Target, a fertility inhibition FinO-like protein from Cyanophyceae: MDARSEITIKISGSLPPAKPAPNKKVEVELVDQNGLLFRVLLNGKSWRKAEANASEFAEWVASVSGKLAHNPETGFEIIDAGIQIFEKKKKDTTPVESDAVTESQASASA

Starting nanobody, numbered sequentially along its chain: DVQLVESGGGLVQPGGSLRLSCAASESISSFNLMAWYRQGPGEQRELVAVIWSNGGTYYADSVKGRFTISRDNAKNMVYLLMSNLRPEDTAVYYCNRIRRLPWGQGTQVTVSS

Computed backbone of the complex, before any changes:
Amino acid sequence: MDARSEITIKISGSLPPAKPAPNKKVEVELVDQNGLLFRVLLNGKSWRKAEANASEFAEWVASVSGKLAHNPETGFEIIDAGIQIFEKKKKDTTPVESDAVTESQASASA
Amino acid sequence: DVQLVESGGGLVQPGGSLRLSCAASESISSFNLMAWYRQGPGEQRELVAVIWSNGGTYYADSVKGRFTISRDNAKNMVYLLMSNLRPEDTAVYYCNRIRRLPWGQGTQVTVSS
């Protein structure tokens, strides 16, 4: 069997702070919903772009993805990691159609 | 080489409050985060709360709404304010930078009915 672990951590609300790291990278530390800590090294330019988009977008989701590794001293790490950030658009499932019909009917009954 | 000394534990009744303190031997202002852990009898050490250098926080579900983590970079202190304590909060409490520093001796919190 030849198994490999990959992981994606999704972040919303706010980005964690970053520290400078060698080779034009930054270090961030993430805690997931299970209380697990992940140490991640990211390209500094990619991180600064994510920060800029997070401050610009009203709502957003960031994905930090890479290969899962374990370091005896630091615990879990995400290596070869990247970050992508997406603007979260408000999605209507039912209300838009319902509101339109309701508003038309309300106007008609007047 | 940072040394951590936890204090402020003790015996308290259910519903009571305690404030734990963590004194660091060196400046903590450069750390991305500081954290509190706890270890109950016969249990593994578990993460309780995290405070990030930008003020962001994380709390385990079992303590959310009852515990507040804070830090004072000028005094090299991290605090855990525990309110509405329950018997299941009985543990030795430790501060750390997520396993990156040597563990201190911890401070015992006992909540007895």

All structures and changes in binding here come from computation, and none has been measured.

## Candidate 1

Does S30G, in the binder's CDR1, gain or lose predicted affinity relative to the starting design?

Neither. The backbone hydrogen bond from S30 to target K19 fades to a glancing contact, while binder R100 picks up target E73. That bond appears dispensable, and the starting design remains the current lead.

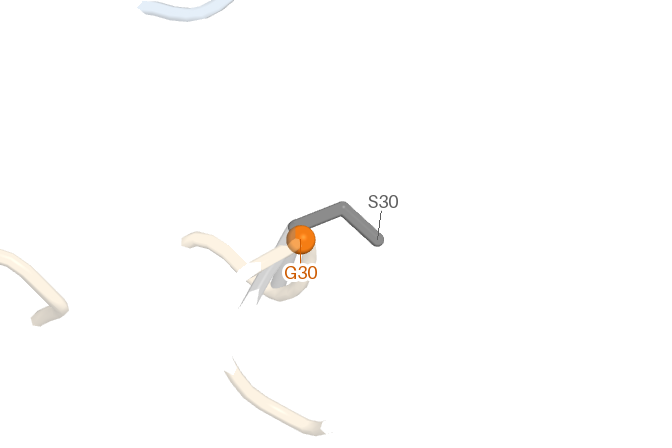
S30G, with the old binder laid onto the new pose and no target residue near enough to draw; close-ups show old side chains gray, new ones orange and target residues blue. These views use one predicted model apiece and draw its polar contacts as dashes; the text goes by what most predictions agree on, which may be fewer bonds.

## Candidate 2

Is predicted binding impaired by S53G and Y58I in CDR2, together with R97D in CDR3?

Yes, and no reliable pose emerges. Y58 had rested against target V31 and G35, S53 only brushed target P17, and R97 had no steady partner. Losing the aromatic ring or reversing the charge could matter, but the effects cannot be separated.

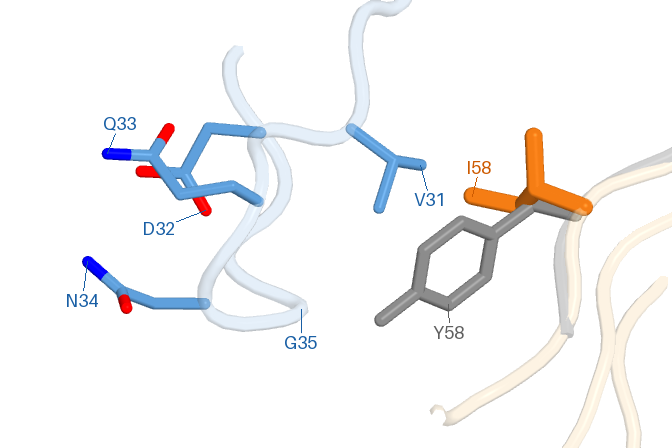
Y58I, laid onto the earlier design's pose, beside target V31 through G35.

## Candidate 3

Does N32L, in CDR1, give the target a stronger predicted partner than the current lead?

Yes, a stronger one. N32 touched target K19 and E29 and hydrogen-bonded to the E27 backbone. Leucine gives up that bond but nestles against P17, A18, K19, E27, V28 and E29. Despite their charged tips, lysine and glutamate have hydrocarbon stems, which probably help make this patch suit a nonpolar side chain.

Binder L33 also gains target L37, while binder W52 and N54 lose their links to target P16 and L15. N32L is carried forward.

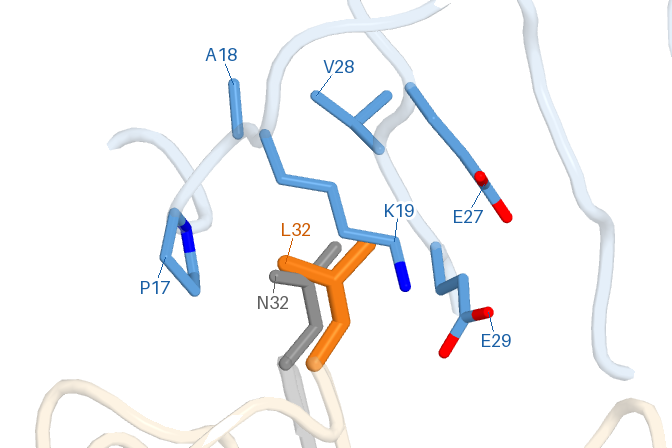
N32L among target P17, A18, K19, E27, V28 and E29.

## Candidate 4

Does predicted affinity rise or fall with W52Y, in CDR2?

It falls. W52 lies against target P17, L30 and V31 and hydrogen-bonds to the E29 backbone. Tyrosine keeps P17 and that bond, but trades the packing on L30 and V31 for a bond to the V31 backbone. Binder N54 and Y58 gain hydrogen bonds too, yet tryptophan's broad nonpolar face seems worth more.

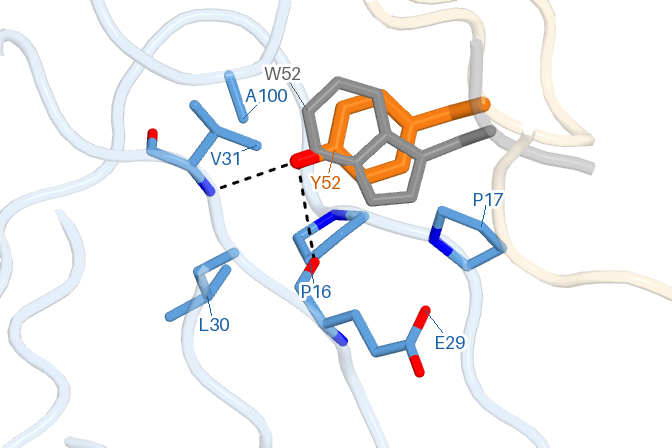
W52Y near target P16, P17, E29, L30 and V31.

## Candidate 5

Does R100Y, in CDR3, impair modelled binding?

Yes, it does. Arginine only grazed target E73 and T74, whereas tyrosine packs against P72, E73 and T74 and hydrogen-bonds to the backbone of N71, E73 and T74. However, binder L32, L33 and L47 lose touch with target A18, E29 and L37, respectively. The local gain may come at the expense of the wider fit.

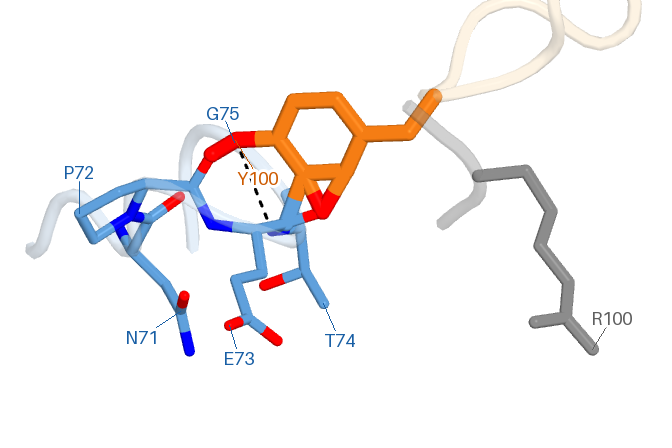
R100Y beside target N71 through G75.

## Candidate 6

Do L32R, Y58R and I98L, one in each CDR, make a stronger predicted partner?

No, a far weaker one, with no dependable pose. L32 had filled its patch, Y58 covered target V31, and I98 lay against target E29, L37 and F38. Putting charged arginines at two packing sites is a plausible cause, though no single change can be blamed.

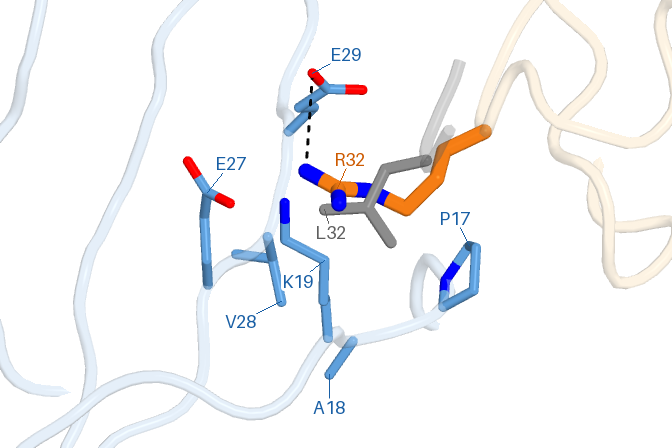
L32R with target P17 through K19 and E27 through E29.

## Candidate 7

Does Y58L gain or lose predicted affinity against the current lead?

It loses affinity. Leucine touches target V31 just as tyrosine did, but the binder shifts its pose. The flat ring may seat CDR2 better than a branched side chain, although the contacts leave this unsettled.

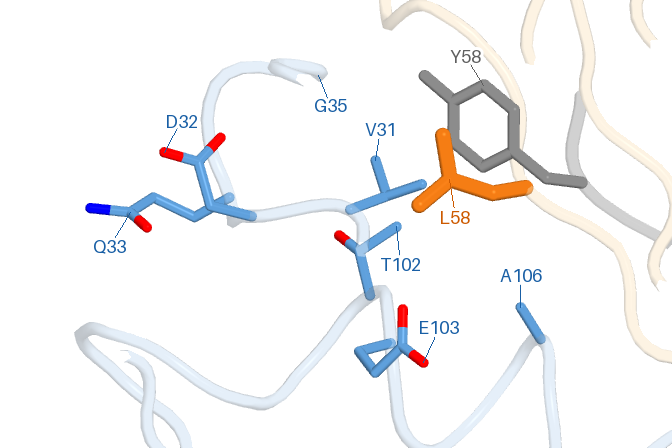
Y58L near target V31, D32, Q33 and G35.

## Candidate 8

Is binding expected to suffer with W52D?

Yes, severely, and the model finds no convincing pose. Small, charged aspartate is a poor substitute on target P17, L30 and V31, and may also be repelled by target E29. Together with W52Y, this suggests that the site needs a large nonpolar surface.

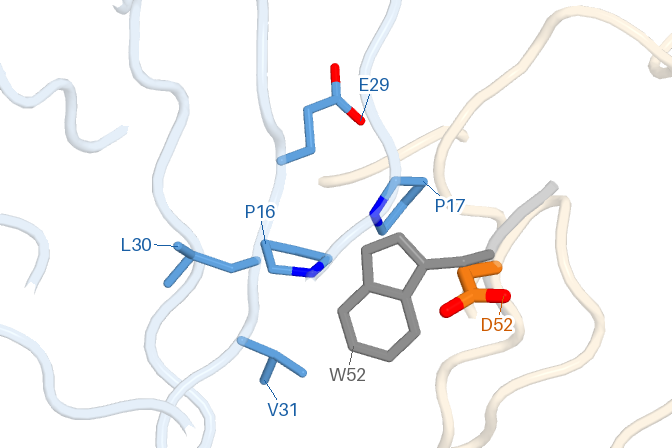
W52D with target P16, P17, E29, L30 and V31.

## Candidate 9

Does R99Q, in CDR3, offer the target a stronger predicted partner?

Yes, it does. Arginine skimmed target E73 and T74, and glutamine does likewise while also brushing G75. Next door, binder I98 gains target R39, though binder L33 loses target L37. Removing a positive charge may let the loop approach R39 more easily. R99Q joins N32L in the current lead.

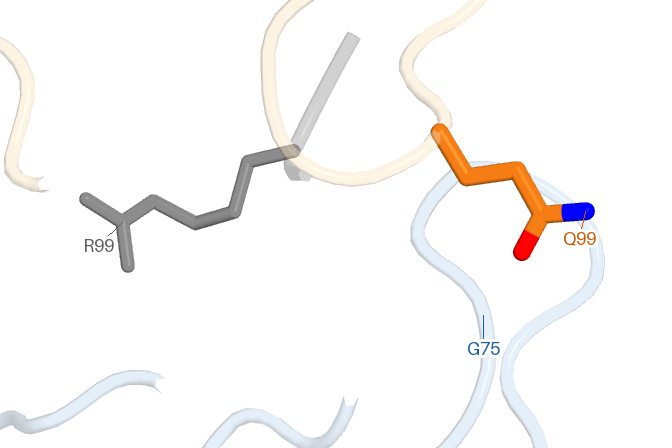
R99Q near target G75, with the old binder laid onto the new pose.

## Candidate 10

Is predicted affinity gained or lost with G55L and G56R in CDR2, plus R100K?

It is lost, by a wide margin. Position 55 has no steady partner before or after, and R56 hydrogen-bonds to target S14. R100 had packed on target T74, close to the like-charged R39, while lysine merely grazes E73. The pose moves, and binder Y37 leaves target L37. Replacing glycines may strain the CDR2 turn, but that is not tested alone.

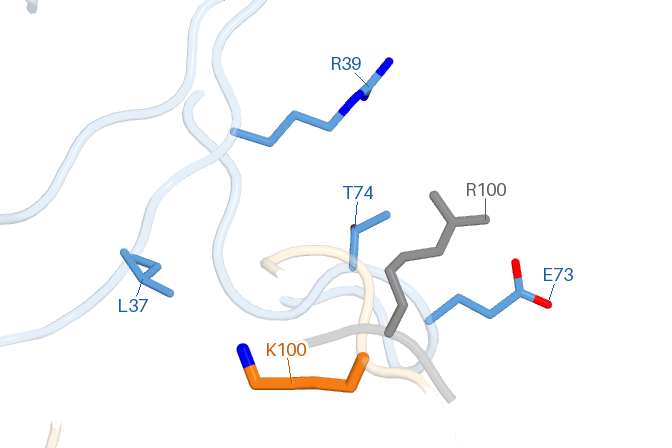
R100K near target L37, R39, E73 and T74.

## Candidate 11

Do G56D, Q99R and R100Y together impair predicted binding?

Yes, greatly. D56 hydrogen-bonds to target S14 and Y100 rests on target E73 and T74, but the restored R99 finds no steady partner. In a shifted pose, binder L33 and V50 gain packing, while binder Y37 loses target L37 and I98 loses target R39. The cost cannot be assigned to one change.

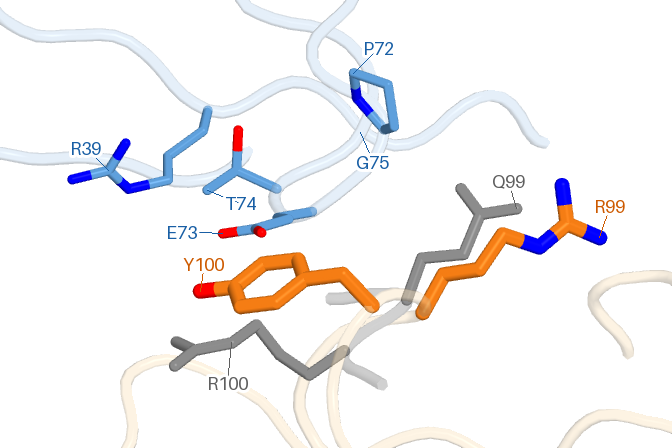
Q99R and R100Y near target R39 and P72 through G75.

## Candidate 12

With Q99 in place, does R100Y alone make a stronger predicted partner?

No, a much weaker one. It removes a positive charge near target R39, but also gives up the packing on T74, and tyrosine finds no lasting contact. The pose shifts, and binder Y37 again leaves target L37. This version of the loop seems unable to place the ring usefully.

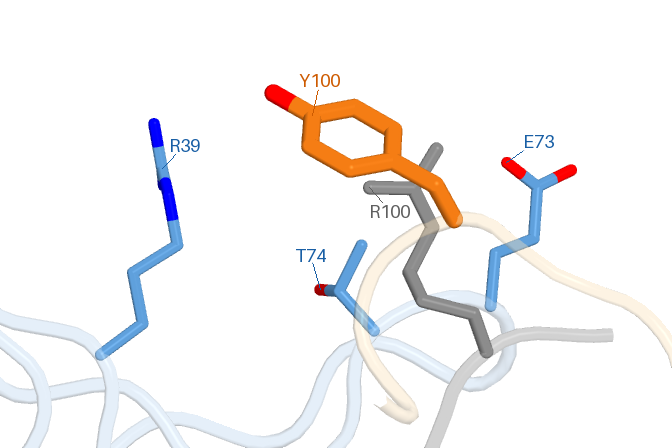
R100Y with target R39, E73 and T74.

## Candidate 13

Does L101K, in CDR3, gain or lose predicted affinity?

It gains affinity. Leucine lay against target E73, whereas lysine holds no steady contact, so the contacts do not explain the gain. Lysine may tolerate solvent better or feel a loose attraction to the glutamate. L101K is kept.

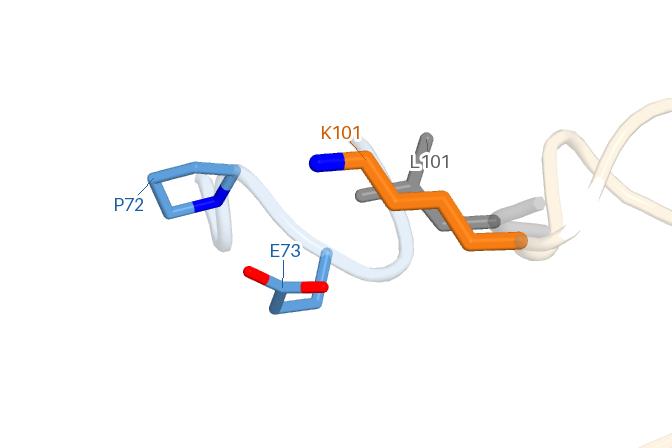
L101K near target P72 and E73.

## Candidate 14

Is modelled binding impaired by I98G, Q99S and R100Y?

Not at all; it is enhanced. I98 had packed on target E29, L37, F38 and R39, and glycine only brushes L37. Position 99 exchanges contact with L37 for a serine hydrogen bond to the target's T74 backbone. Y100 packs on R39 and T74 and hydrogen-bonds to R39, replacing a like-charge pairing.

Binder K101 now forms a backbone-to-backbone bond with target E73. Target L37 gains binder L33 but loses Y37 and L47, and binder R97 comes near the like-charged target K19.

Since R100Y alone lowered predicted affinity in earlier leads, smaller neighbours may give the ring room and flexibility to settle, perhaps helped by K101. Credit belongs to the combination, and all three changes are carried forward.

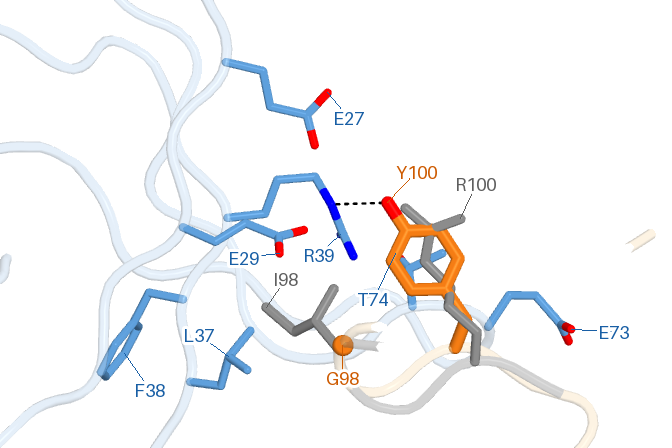
R100Y and I98G with target E27, E29, L37, F38, R39, E73 and T74.

## Candidate 15

Does S53E, in CDR2, give the target a stronger predicted partner?

No, a weaker one. Glutamate packs on target P17, which serine only brushed, but proline offers its charge no partner. The pose shifts: binder S99 moves its bond from target T74 to E73, Y100 gains target H70, and K101 loses its packing on E73. Disturbing CDR3 may outweigh the added contact.

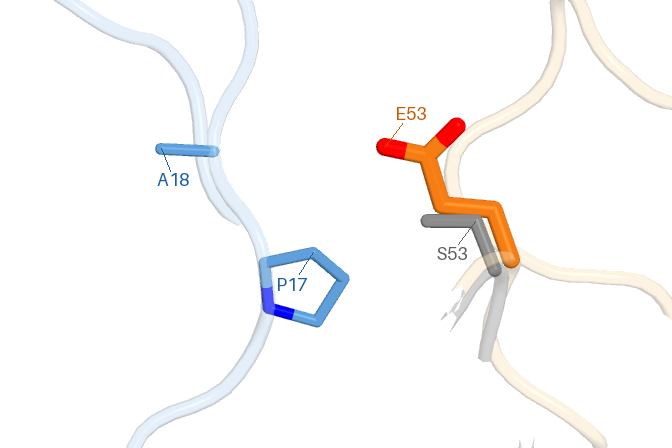
S53E beside target P17 and A18.

## Candidate 16

Does G98N gain or lose predicted affinity relative to the current lead?

It loses affinity. Where glycine hardly met the target, asparagine packs on E29 and L37 and hydrogen-bonds with F38 and R39. Binder L47 regains target L37, but L33 loses it, and S99 loses its bond to target T74. Glycine may be valuable here for letting its neighbours fit.

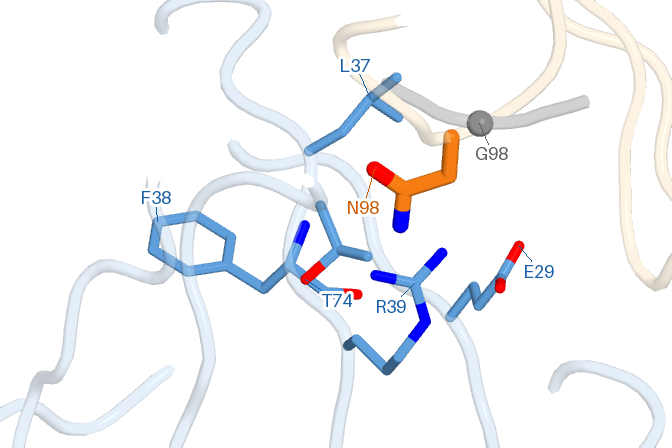
G98N with target E29, L37, F38, R39 and T74.

## What the predictions favor

The best design is candidate 14, carrying N32L, I98G, Q99S, R100Y and L101K. It has a confidently modelled interface and is predicted to bind far better than the starting nanobody.

Final sequence: DVQLVESGGGLVQPGGSLRLSCAASESISSFLLMAWYRQGPGEQRELVAVIWSNGGTYYADSVKGRFTISRDNAKNMVYLLMSNLRPEDTAVYYCNRGSYKPWGQGTQVTVSS

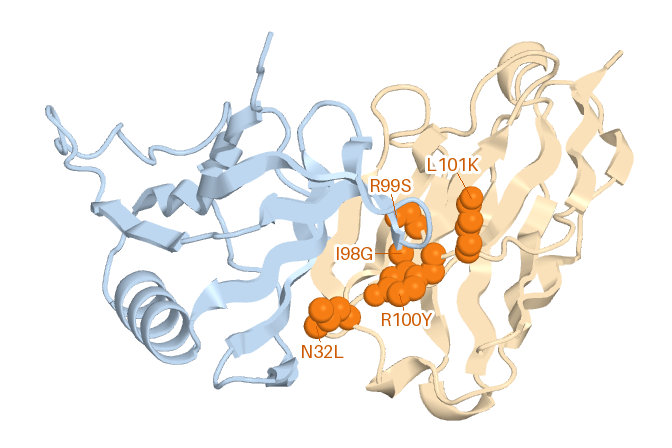
The final complex, with the target pale blue, the binder pale orange and side chains that differ from the start as orange spheres.

The predictions favor nonpolar coverage of the target's strands and the adjoining loop. That means leucine at binder position 32 against target P17 through K19 and E27 through E29, tryptophan at 52 over target P17 and V31, and tyrosine at 58 over target V31 and G35. Binder L33, L47 and N54 add supporting contacts.

In CDR3, they favor a cooperating set: flexible G98, small polar S99 bonding to target T74, aromatic Y100 against target R39, and K101 beside target E73.

They disfavor smaller side chains at 52 and 58, glutamate at 53, asparagine at 98, and tyrosine at 100 without the accompanying loop changes. Sets of changes that replace the CDR2 glycines or put arginine at 32 and 58 also fare poorly. Extra hydrogen bonds are not enough when the rest of the interface loses its fit.